# A minibinder interface on a Desulfovibrio DUF4156 protein

The target was a DUF4156 domain-containing protein from Desulfovibrio, possibly represented here by a single domain. Its site comprised one face of a helix, a neighboring strand and the C-terminal tail. The binder was a helical minibinder of 94 residues.

Target sequence: MRNLILLVCCAWALSACGTKVGAPLEIRPNVYNVDIERTQALLNGAQMDAKRDAIKIANDFCAQKGKRANILTMETQPTPDGATASITFECAERQDGV

Starting binder sequence: SKEEKIEIIRKFIREIWDEYTESKKKGDKKILLKFLIEQRKKYEEKGEKEIAELIKEFIELIKDDLDDLTFDEFASLLQAFQIDLLDYLDKLPN

The two are predicted to dock like this:
Amino acid sequence: MRNLILLVCCAWALSACGTKVGAPLEIRPNVYNVDIERTQALLNGAQMDAKRDAIKIANDFCAQKGKRANILTMETQPTPDGATASITFECAERQDGV
Amino acid sequence: SKEEKIEIIRKFIREIWDEYTESKKKGDKKILLKFLIEQRKKYEEKGEKEIAELIKEFIELIKDDLDDLTFDEFASLLQAFQIDLLDYLDKLPN
């Protein structure tokens, strides 16, 4: 059952422009890490695209809790086939003016 | 000096969040984008090429997808940019 769910998730990531997303890992209370691997034919801008993907995924995760992603760290790396991104974030309440 | 760049970056970060707040109140993300474009030119003219390059990279990140970003996503991207600015400060020689 768990392996079938992971295979479906990988297939969806490949169908959505070759992005592989690791499940969010809670590394401290309310602090999560997500690793992204993006594959694309046009390598120019791949690190920017990976950063944007990571931000959207973090916010989708926090939106399930009615919250917004507060980004704590962000790293990207180029790869031969695209880029990776690793983010650490927390889910935070929206503030007036933020 | 490192102390001067710290004050420059702290002031810039405050200005960015002020402009984000104005953009959110008016529902117009182009307000912050125009501010960033002007700031890149200002820092380049002052000889702050590394800061100007960081601003340029962020503009490239958001300009083509501005309509597709929510304000929550935009705020998170700004936080990532703030991290980039602070990382620049940390890498400066003491």
């Amino acid at each position: 059952m768990r392996n079938l769910i992971l295979l479906v998730c990988c297939a969806w990531a490949l169908s959505a422009c070759g992005t592989k997303v690791g499940a969010p890992l809670e590394i401290r209370p309310n602090v999560y890490n997500v690793d992204i691997e993006r594959t694309q034919a046009l390598l120019n801008g791949a690190q920017m695209d990976a950063k944007r993907d990571a931000i959207k995924i973090a916010n989708d995760f926090c939106a399930q809790k009615g919250k917004r992603a507060n980004i704590l760290t962000m790293e990207t790396q180029p790869t031969p086939d695209g880029a990776t991104a690793s983010i650490t974030f927390e889910c935070a309440e929206r503030q007036d003016g933020v | 000096s490192k102390e001067e760049k710290i004050e420059i970056i702290r002031k810039f970060i405050r200005e960015i969040w002020d402009e984000y707040t104005e953009s959110k109140k008016k529902g117009d993300k182009k307000i912050l984008l125009k501010f960033l474009i002007e700031q890149r030119k200002k820092y380049e003219e002052k000889g702050e090429k590394e800061i100007a390059e960081l601003i340029k990279e962020f503009i490239e990140l958001i300009k083509d997808d501005l309509d597709d970003l929510t304000f929550d996503e935009f705020a998170s991207l700004l936080q990532a940019f703030q991290i980039d600015l602070l990382d620049y400060l940390d890498k400066l020689p003491n």

All structures and outcomes reflect a computational view of the interface, not laboratory measurement. Each step changed the baseline, meaning the best design so far, and was compared with it. Substitutions always refer to the binder.

## Contacts along the target helix and its flanks

Step 1 was L61D/D68T/E73S. Binder Leu61 had packed against target Met48 and Arg52, Asp68 had grazed target Lys56, and Glu73 had formed a salt bridge with that lysine. The predicted effect was strongly negative, and the binder had no reliable placement. Losing both a hydrophobic contact and a charge pair could explain this, although the substitutions were not separated.

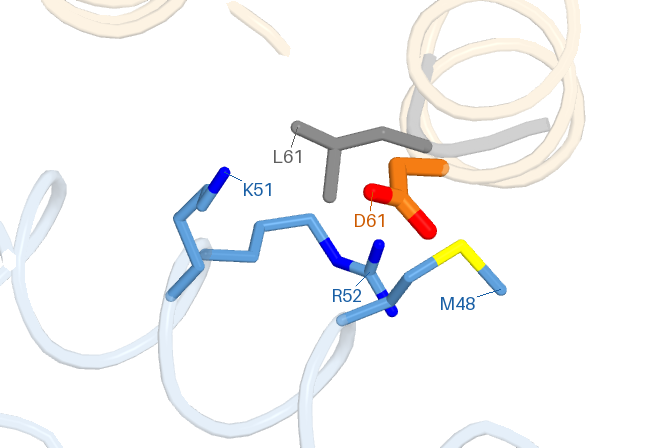
L61D near target Met48, Lys51 and Arg52, overlaid on the earlier pose, with the old side chain gray, the new one orange and target residues blue. Here and below, any dashes link polar atoms that lie close in one sampled model; the description keeps to bonds found in a majority of the models.

Step 2, D72S/A75K, changed two helix 4 residues that lay against target Arg68, with Asp72 also forming a salt bridge to target Arg94. The predicted effect was again strongly negative, leaving the pose uncertain. Removing an acid and adding a lysine probably suited this arginine-rich patch poorly.

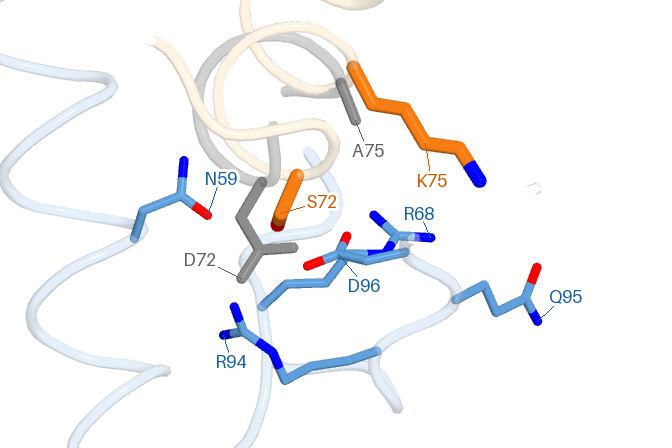
D72S/A75K beside target Asn59, Arg68 and Arg94.

In step 3, T21Q/L61Y/S76Q altered Leu61 along with Thr21, which had hydrogen-bonded to the backbone of target Gly97. Binder Ser76 had sat against target Ile55 and Ile71, hydrogen-bonding to Asn59 and the Ala69 backbone. The predicted effect was negative, with no dependable pose. All the replacements were larger, so crowding was plausible.

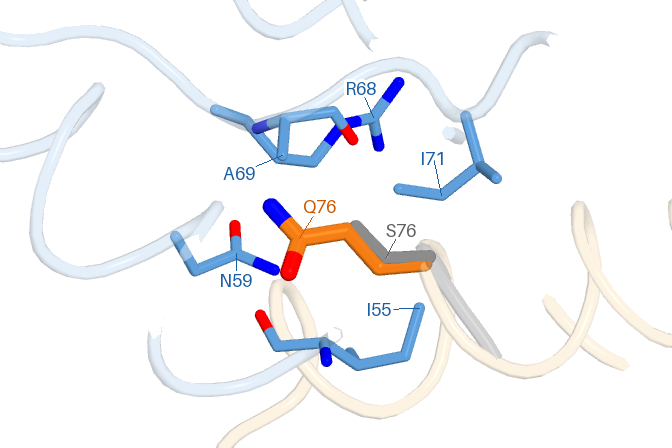
S76Q, overlaid on the earlier pose, among target Ile55, Asn59, Ala69 and Ile71.

Step 4 combined D65R/L69R/E73V. In the binder's loop, Asp65 had paired with target Arg52 and Leu69 had brushed target Lys56, the partner of Glu73. A strongly negative predicted effect followed, and the complex could not be modelled with confidence. Removing acids and adding arginines opposite a basic helix face probably introduced repulsion.

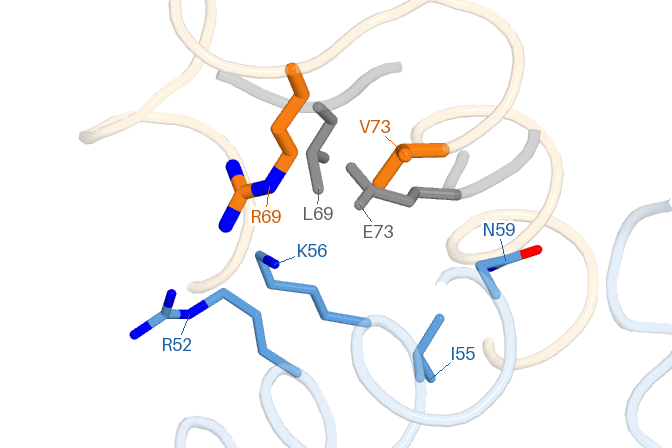
L69R/E73V near target Arg52, Ile55, Lys56 and Asn59.

Step 5, E60D/D72V, shortened binder Glu60, which had rested on target Met48, and replaced the aspartate paired with target Arg94. The predicted effect was strongly negative, and no reliable pose emerged. Valine could not keep the salt bridge, but this step alone did not show which substitution mattered.

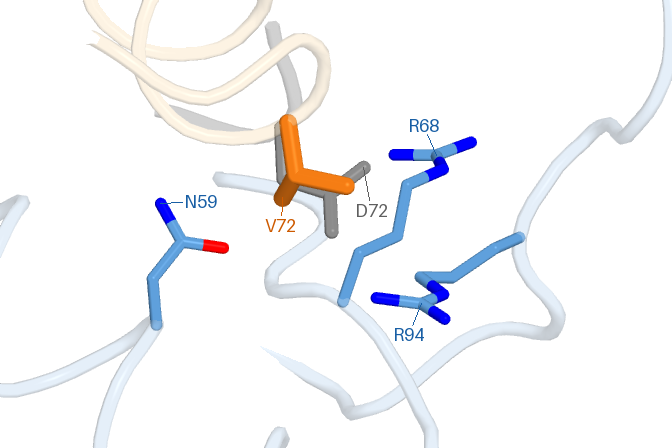
D72V beside target Asn59, Arg68 and Arg94.

## Helix 4 and neighboring contacts

Step 6 made only Q79M. Binder Gln79 had hydrogen-bonded to target Asn70 and the backbone of Ile71. The predicted effect was negative, and the placement became uncertain. Methionine is similar in size but lacks the amide, suggesting that this strand called for a hydrogen-bonding partner.

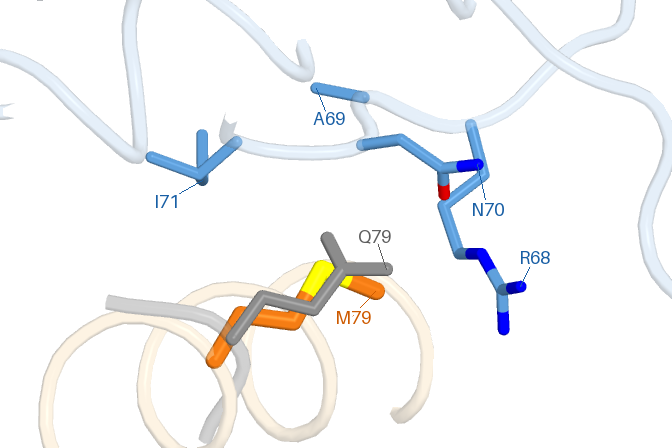
Q79M along target Arg68, Ala69, Asn70 and Ile71.

Step 7, D72E, lengthened the binder acid lying against target Arg68 and Arg94. Its predicted effect was strongly negative, with no trustworthy pose. Because the charge was preserved, the position apparently depended on aspartate's reach or shape as well.

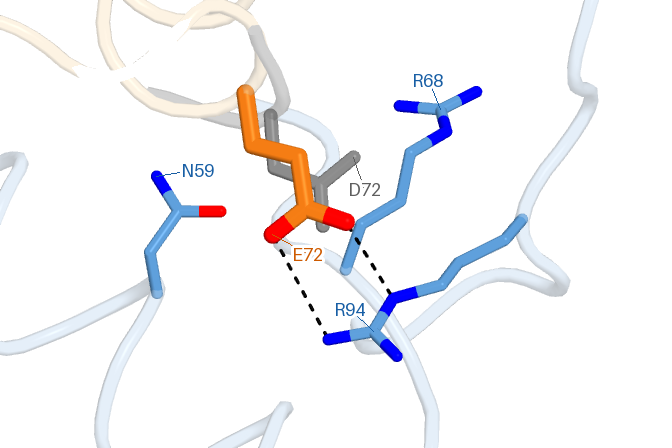
D72E near target Asn59, Arg68 and Arg94.

In step 8, D65W/S76L replaced the binder aspartate paired with target Arg52 and the serine lying between the target's helix and strand. The predicted effect was negative, and the pose was unresolved. The lost salt bridge, extra bulk at position 76, or both could have been responsible.

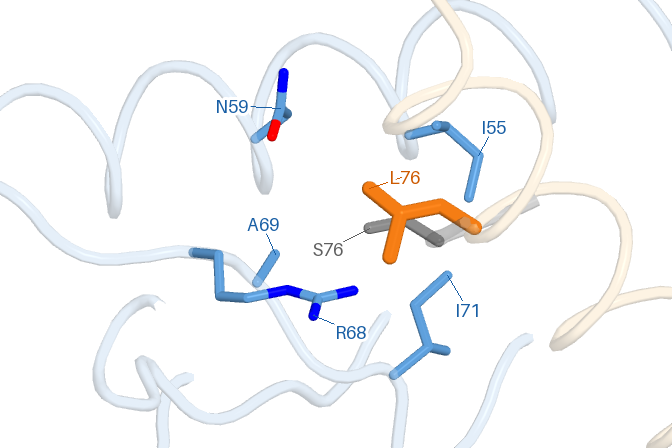
S76L among target Ile55, Asn59, Ala69 and Ile71.

Step 9, L77I, swapped the binder leucine packed on target Ile55 for its isomer. The predicted effect proved strongly negative, and no convincing placement remained. Isoleucine branches closer to the backbone, which may have fitted this contact poorly despite similar hydrophobicity.

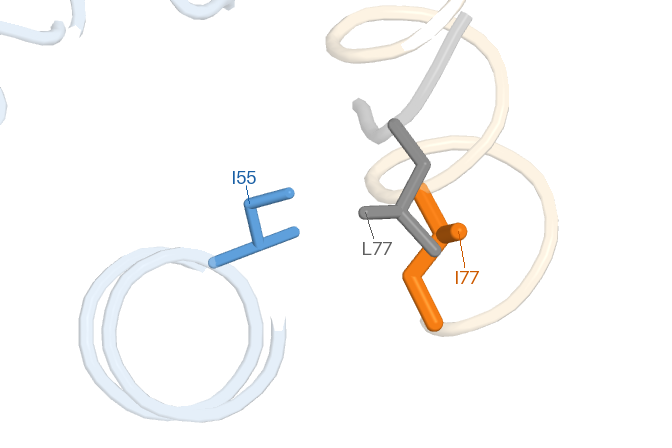
L77I opposite target Ile55.

Step 10 was I83Y, at a binder residue that had only skimmed target Ile71, Leu72 and Thr73. The predicted effect was negative, without a reliable pose. The ring may have been too large beside the strand, though such light contacts explained little.

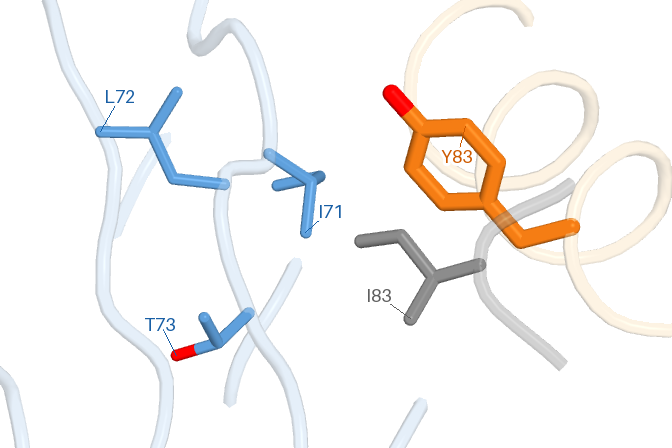
I83Y beside target Ile71, Leu72 and Thr73.

Step 11 applied E60D alone, at the helix 3 contact with target Met48. The predicted effect was about neutral, and the starting design remained the baseline. Binder Asp60 still packed on the methionine. This tolerance pointed to D72V as the likelier cause of the result in step 5.

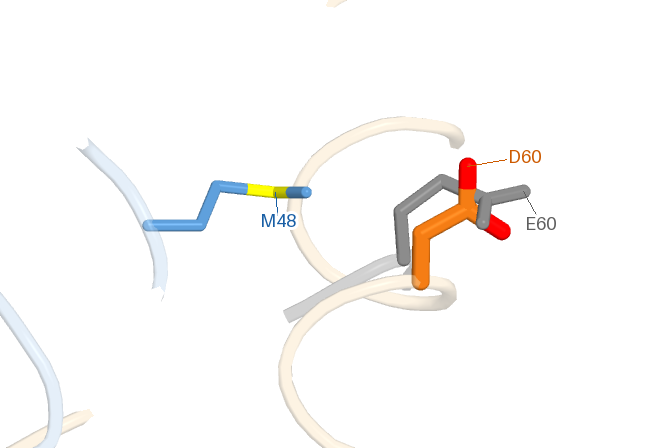
E60D against target Met48.

Step 12, A80V, enlarged a helix 4 residue that had made no persistent contact with the target. The predicted effect was positive, and the variant became the baseline. Binder Val80 packed against target Lys51, Ile71 and Met74, while Glu73 gained contact with target Ile55 and Ala75 left target Arg68. Valine's added methyl groups probably filled a largely nonpolar space that alanine could not reach.

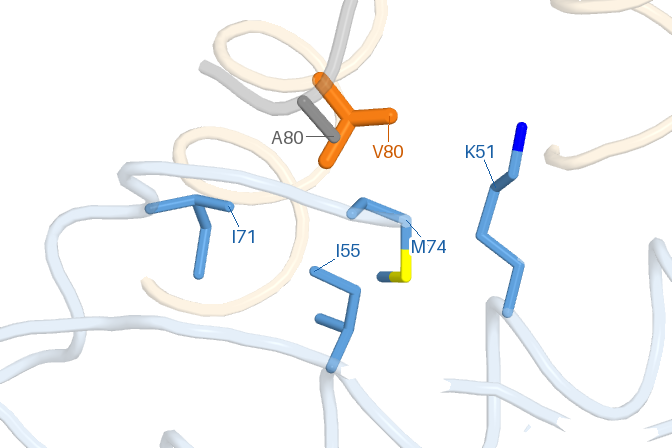
A80V among target Lys51, Ile55, Ile71 and Met74.

Step 13 introduced D65E/L77Y, changing the binder's loop partner of target Arg52 and the leucine on target Ile55. Here the predicted effect was strongly positive, and both substitutions were carried forward. Glu65 still packed on target Arg52 but moved its salt bridge to Lys56, and Tyr77 covered both Arg52 and Ile55. Binder Val80 also reached target Ile55 and Ile83 settled on target Thr73, although some contacts from binder Asp68, Asp72 and Glu73 were lost. A longer acid and a broad ring plausibly matched this helix face better, but neither was tested alone.

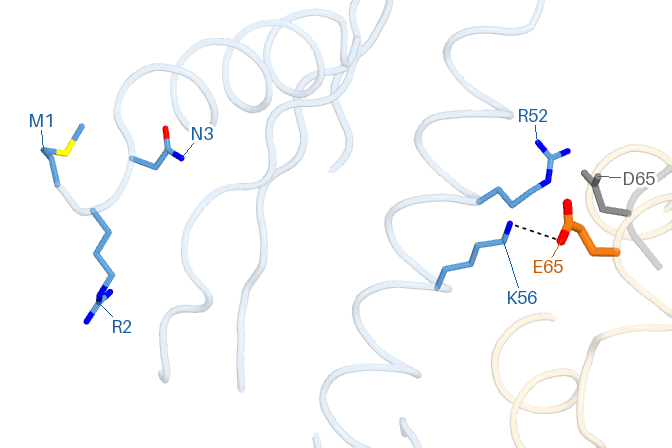
D65E with nearby target residues, including Arg52 and Lys56.

## The target strand and the binder's periphery

Step 14 was E57M/Q79S/I83Q. Binder Glu57 had lain at the fringe of target Met48, Gln79 had hydrogen-bonded to target Asn70 and Ile71, and Ile83 had packed on target Thr73. The predicted effect was strongly negative. Met57 remained peripheral, Ser79 kept the backbone bond to Ile71 but lost the bond to Asn70, and Gln83 only grazed target Leu72. The salt bridge from binder Glu65 also disappeared. Poorer contact along the strand may have contributed.

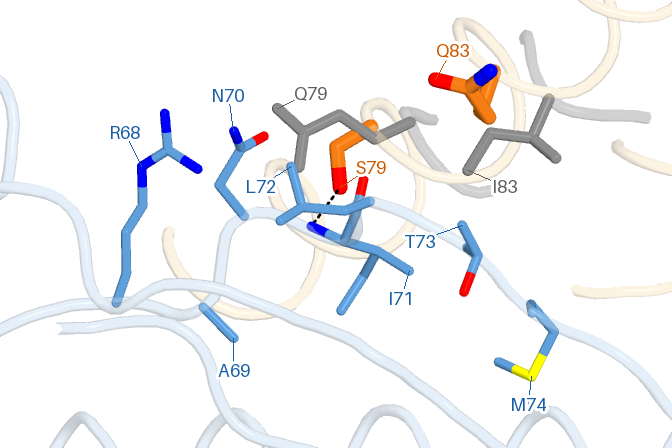
Q79S/I83Q along the target strand from Arg68 to Met74.

Step 15, A52S, changed a binder helix 3 residue with no lasting target contact. The predicted effect was strongly negative. Ser52 also stayed clear of the target, and binder Glu60 gained a backbone hydrogen bond to target Arg52. The contacts did not explain the result; serine may have disturbed the binder's own helix or packing.

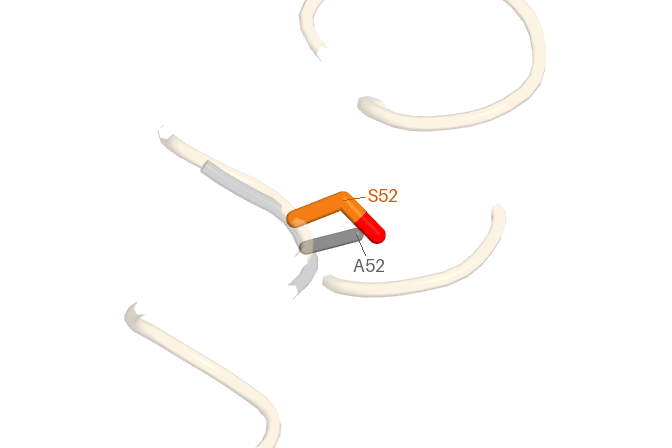
A52S, with no target residue close enough to be drawn.

Step 16, D28N, removed a charge from a binder loop away from the interface. The predicted effect was negligible, and the substitution was not kept. Asn28 likewise made no steady contact, consistent with a position of little importance to the interface.

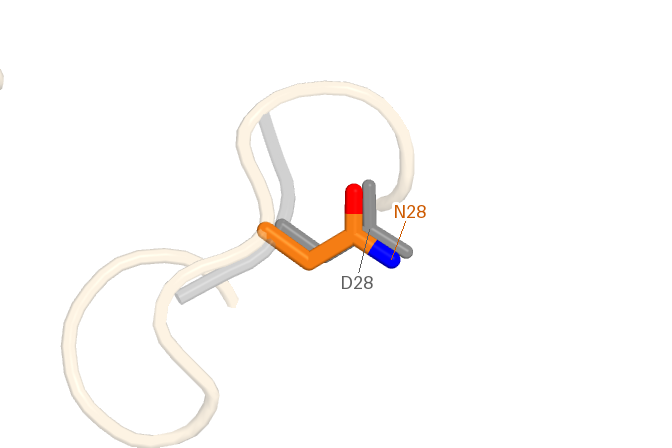
D28N, with no target residue within drawing range.

## The target helix, strand and tail

Step 17 combined E65D/E73L/Q79R. Binder Glu65 had touched target Arg52 and paired with Lys56, Glu73 had rested on target Asn59 near the like-charged Asp60, and Gln79 had bonded to the strand. The predicted effect was negative. Asp65 kept the salt bridge but lost its packing on Arg52, while Leu73 packed on target Ile55, Lys56 and Asn59. Arg79 retained the bond to target Asn70 but not to the Ile71 backbone. These losses may have outweighed the new packing and the removal of a like-charge pair.

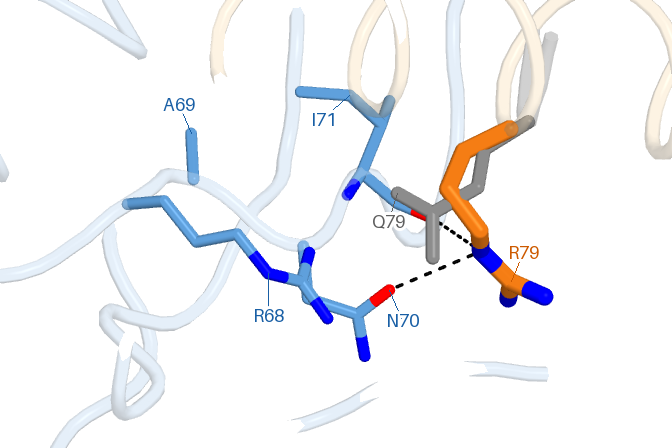
Q79R beside target Arg68, Ala69, Asn70 and Ile71.

Step 18 was W17S/S76A/L89V. In the baseline, binder Trp17 and Leu89 had no consistent target contact, whereas Ser76 packed on target Ile71 and hydrogen-bonded to Asn59 and Ala69. The predicted effect was positive, making this the new baseline. Ala76 kept the packing without those bonds, Ser17 grazed target Val98, and Val89 stayed out of contact. Binder Tyr20 gained packing on target Gly97 and Val98, and Lys24 bonded to the target Gln95 backbone, while Ile83 left target Thr73. Removing the tryptophan may have made room for the tail, but no substitution could be credited individually.

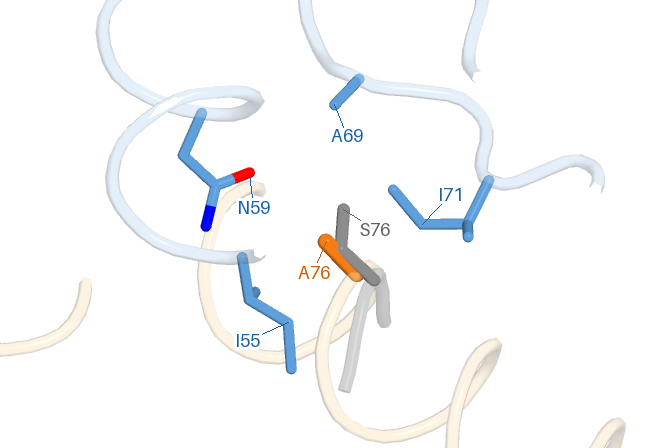
S76A among target Ile55, Asn59, Ala69 and Ile71.

Step 19, A76F, put a ring in place of the binder alanine packed on target Ile71. The predicted effect was strongly negative, and the binder could no longer be placed reliably. Together with the glutamine and leucine variants, this suggested that only a small side chain fitted here.

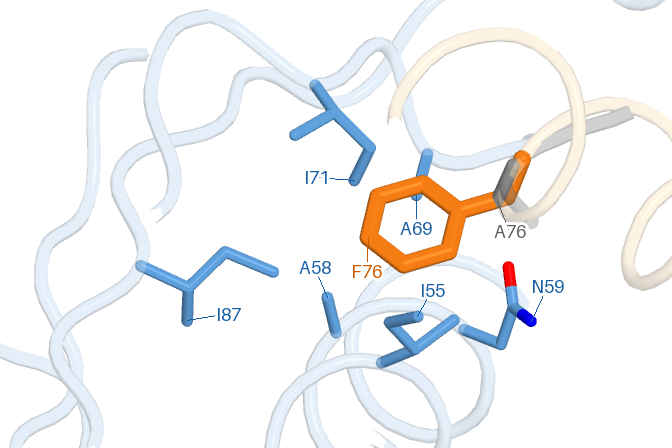
A76F, overlaid on the earlier pose, near target Ile55, Ala58, Asn59, Ala69, Ile71 and Ile87.

## The overall interface

The best design came from step 18 and carried W17S/D65E/S76A/L77Y/A80V/L89V. Its predicted effect relative to the start was strongly positive, and its interface was modelled with confidence.

Final binder sequence: SKEEKIEIIRKFIREISDEYTESKKKGDKKILLKFLIEQRKKYEEKGEKEIAELIKEFIELIKDELDDLTFDEFAAYLQVFQIDLLDYVDKLPN

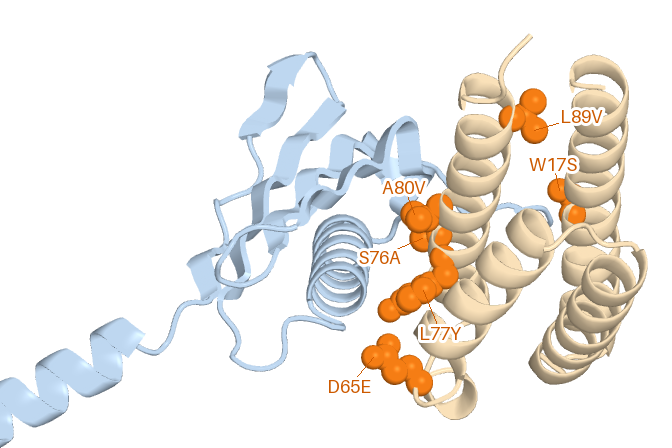
The whole final complex, with the target pale blue, the binder pale orange and side chains that differ from the start as orange spheres.

The predictions favored a binder whose helix 4 fitted closely against the target's helix and strand. This meant a small residue at binder position 76 against target Ile71, and valine at 80 against target Lys51, Ile55, Ile71 and Met74. Tyrosine at 77, over target Arg52 and Ile55, was favored together with glutamate at 65, paired with target Lys56. Aspartate at 72 suited target Arg68 and Arg94, and glutamine at 79 bonded to both target Asn70 and the Ile71 backbone.

Around these, binder Leu61 packed on target Met48, Lys51 and Arg52, Asp84 paired with target Lys51, and Tyr20 and Lys24 engaged the target's tail. The predictions disfavored bulk at binder position 76, isoleucine at 77, tyrosine at 83, serine at 52, and every replacement tried at 72 or 79. Combinations that added positive charge opposite the target's basic residues also fared poorly.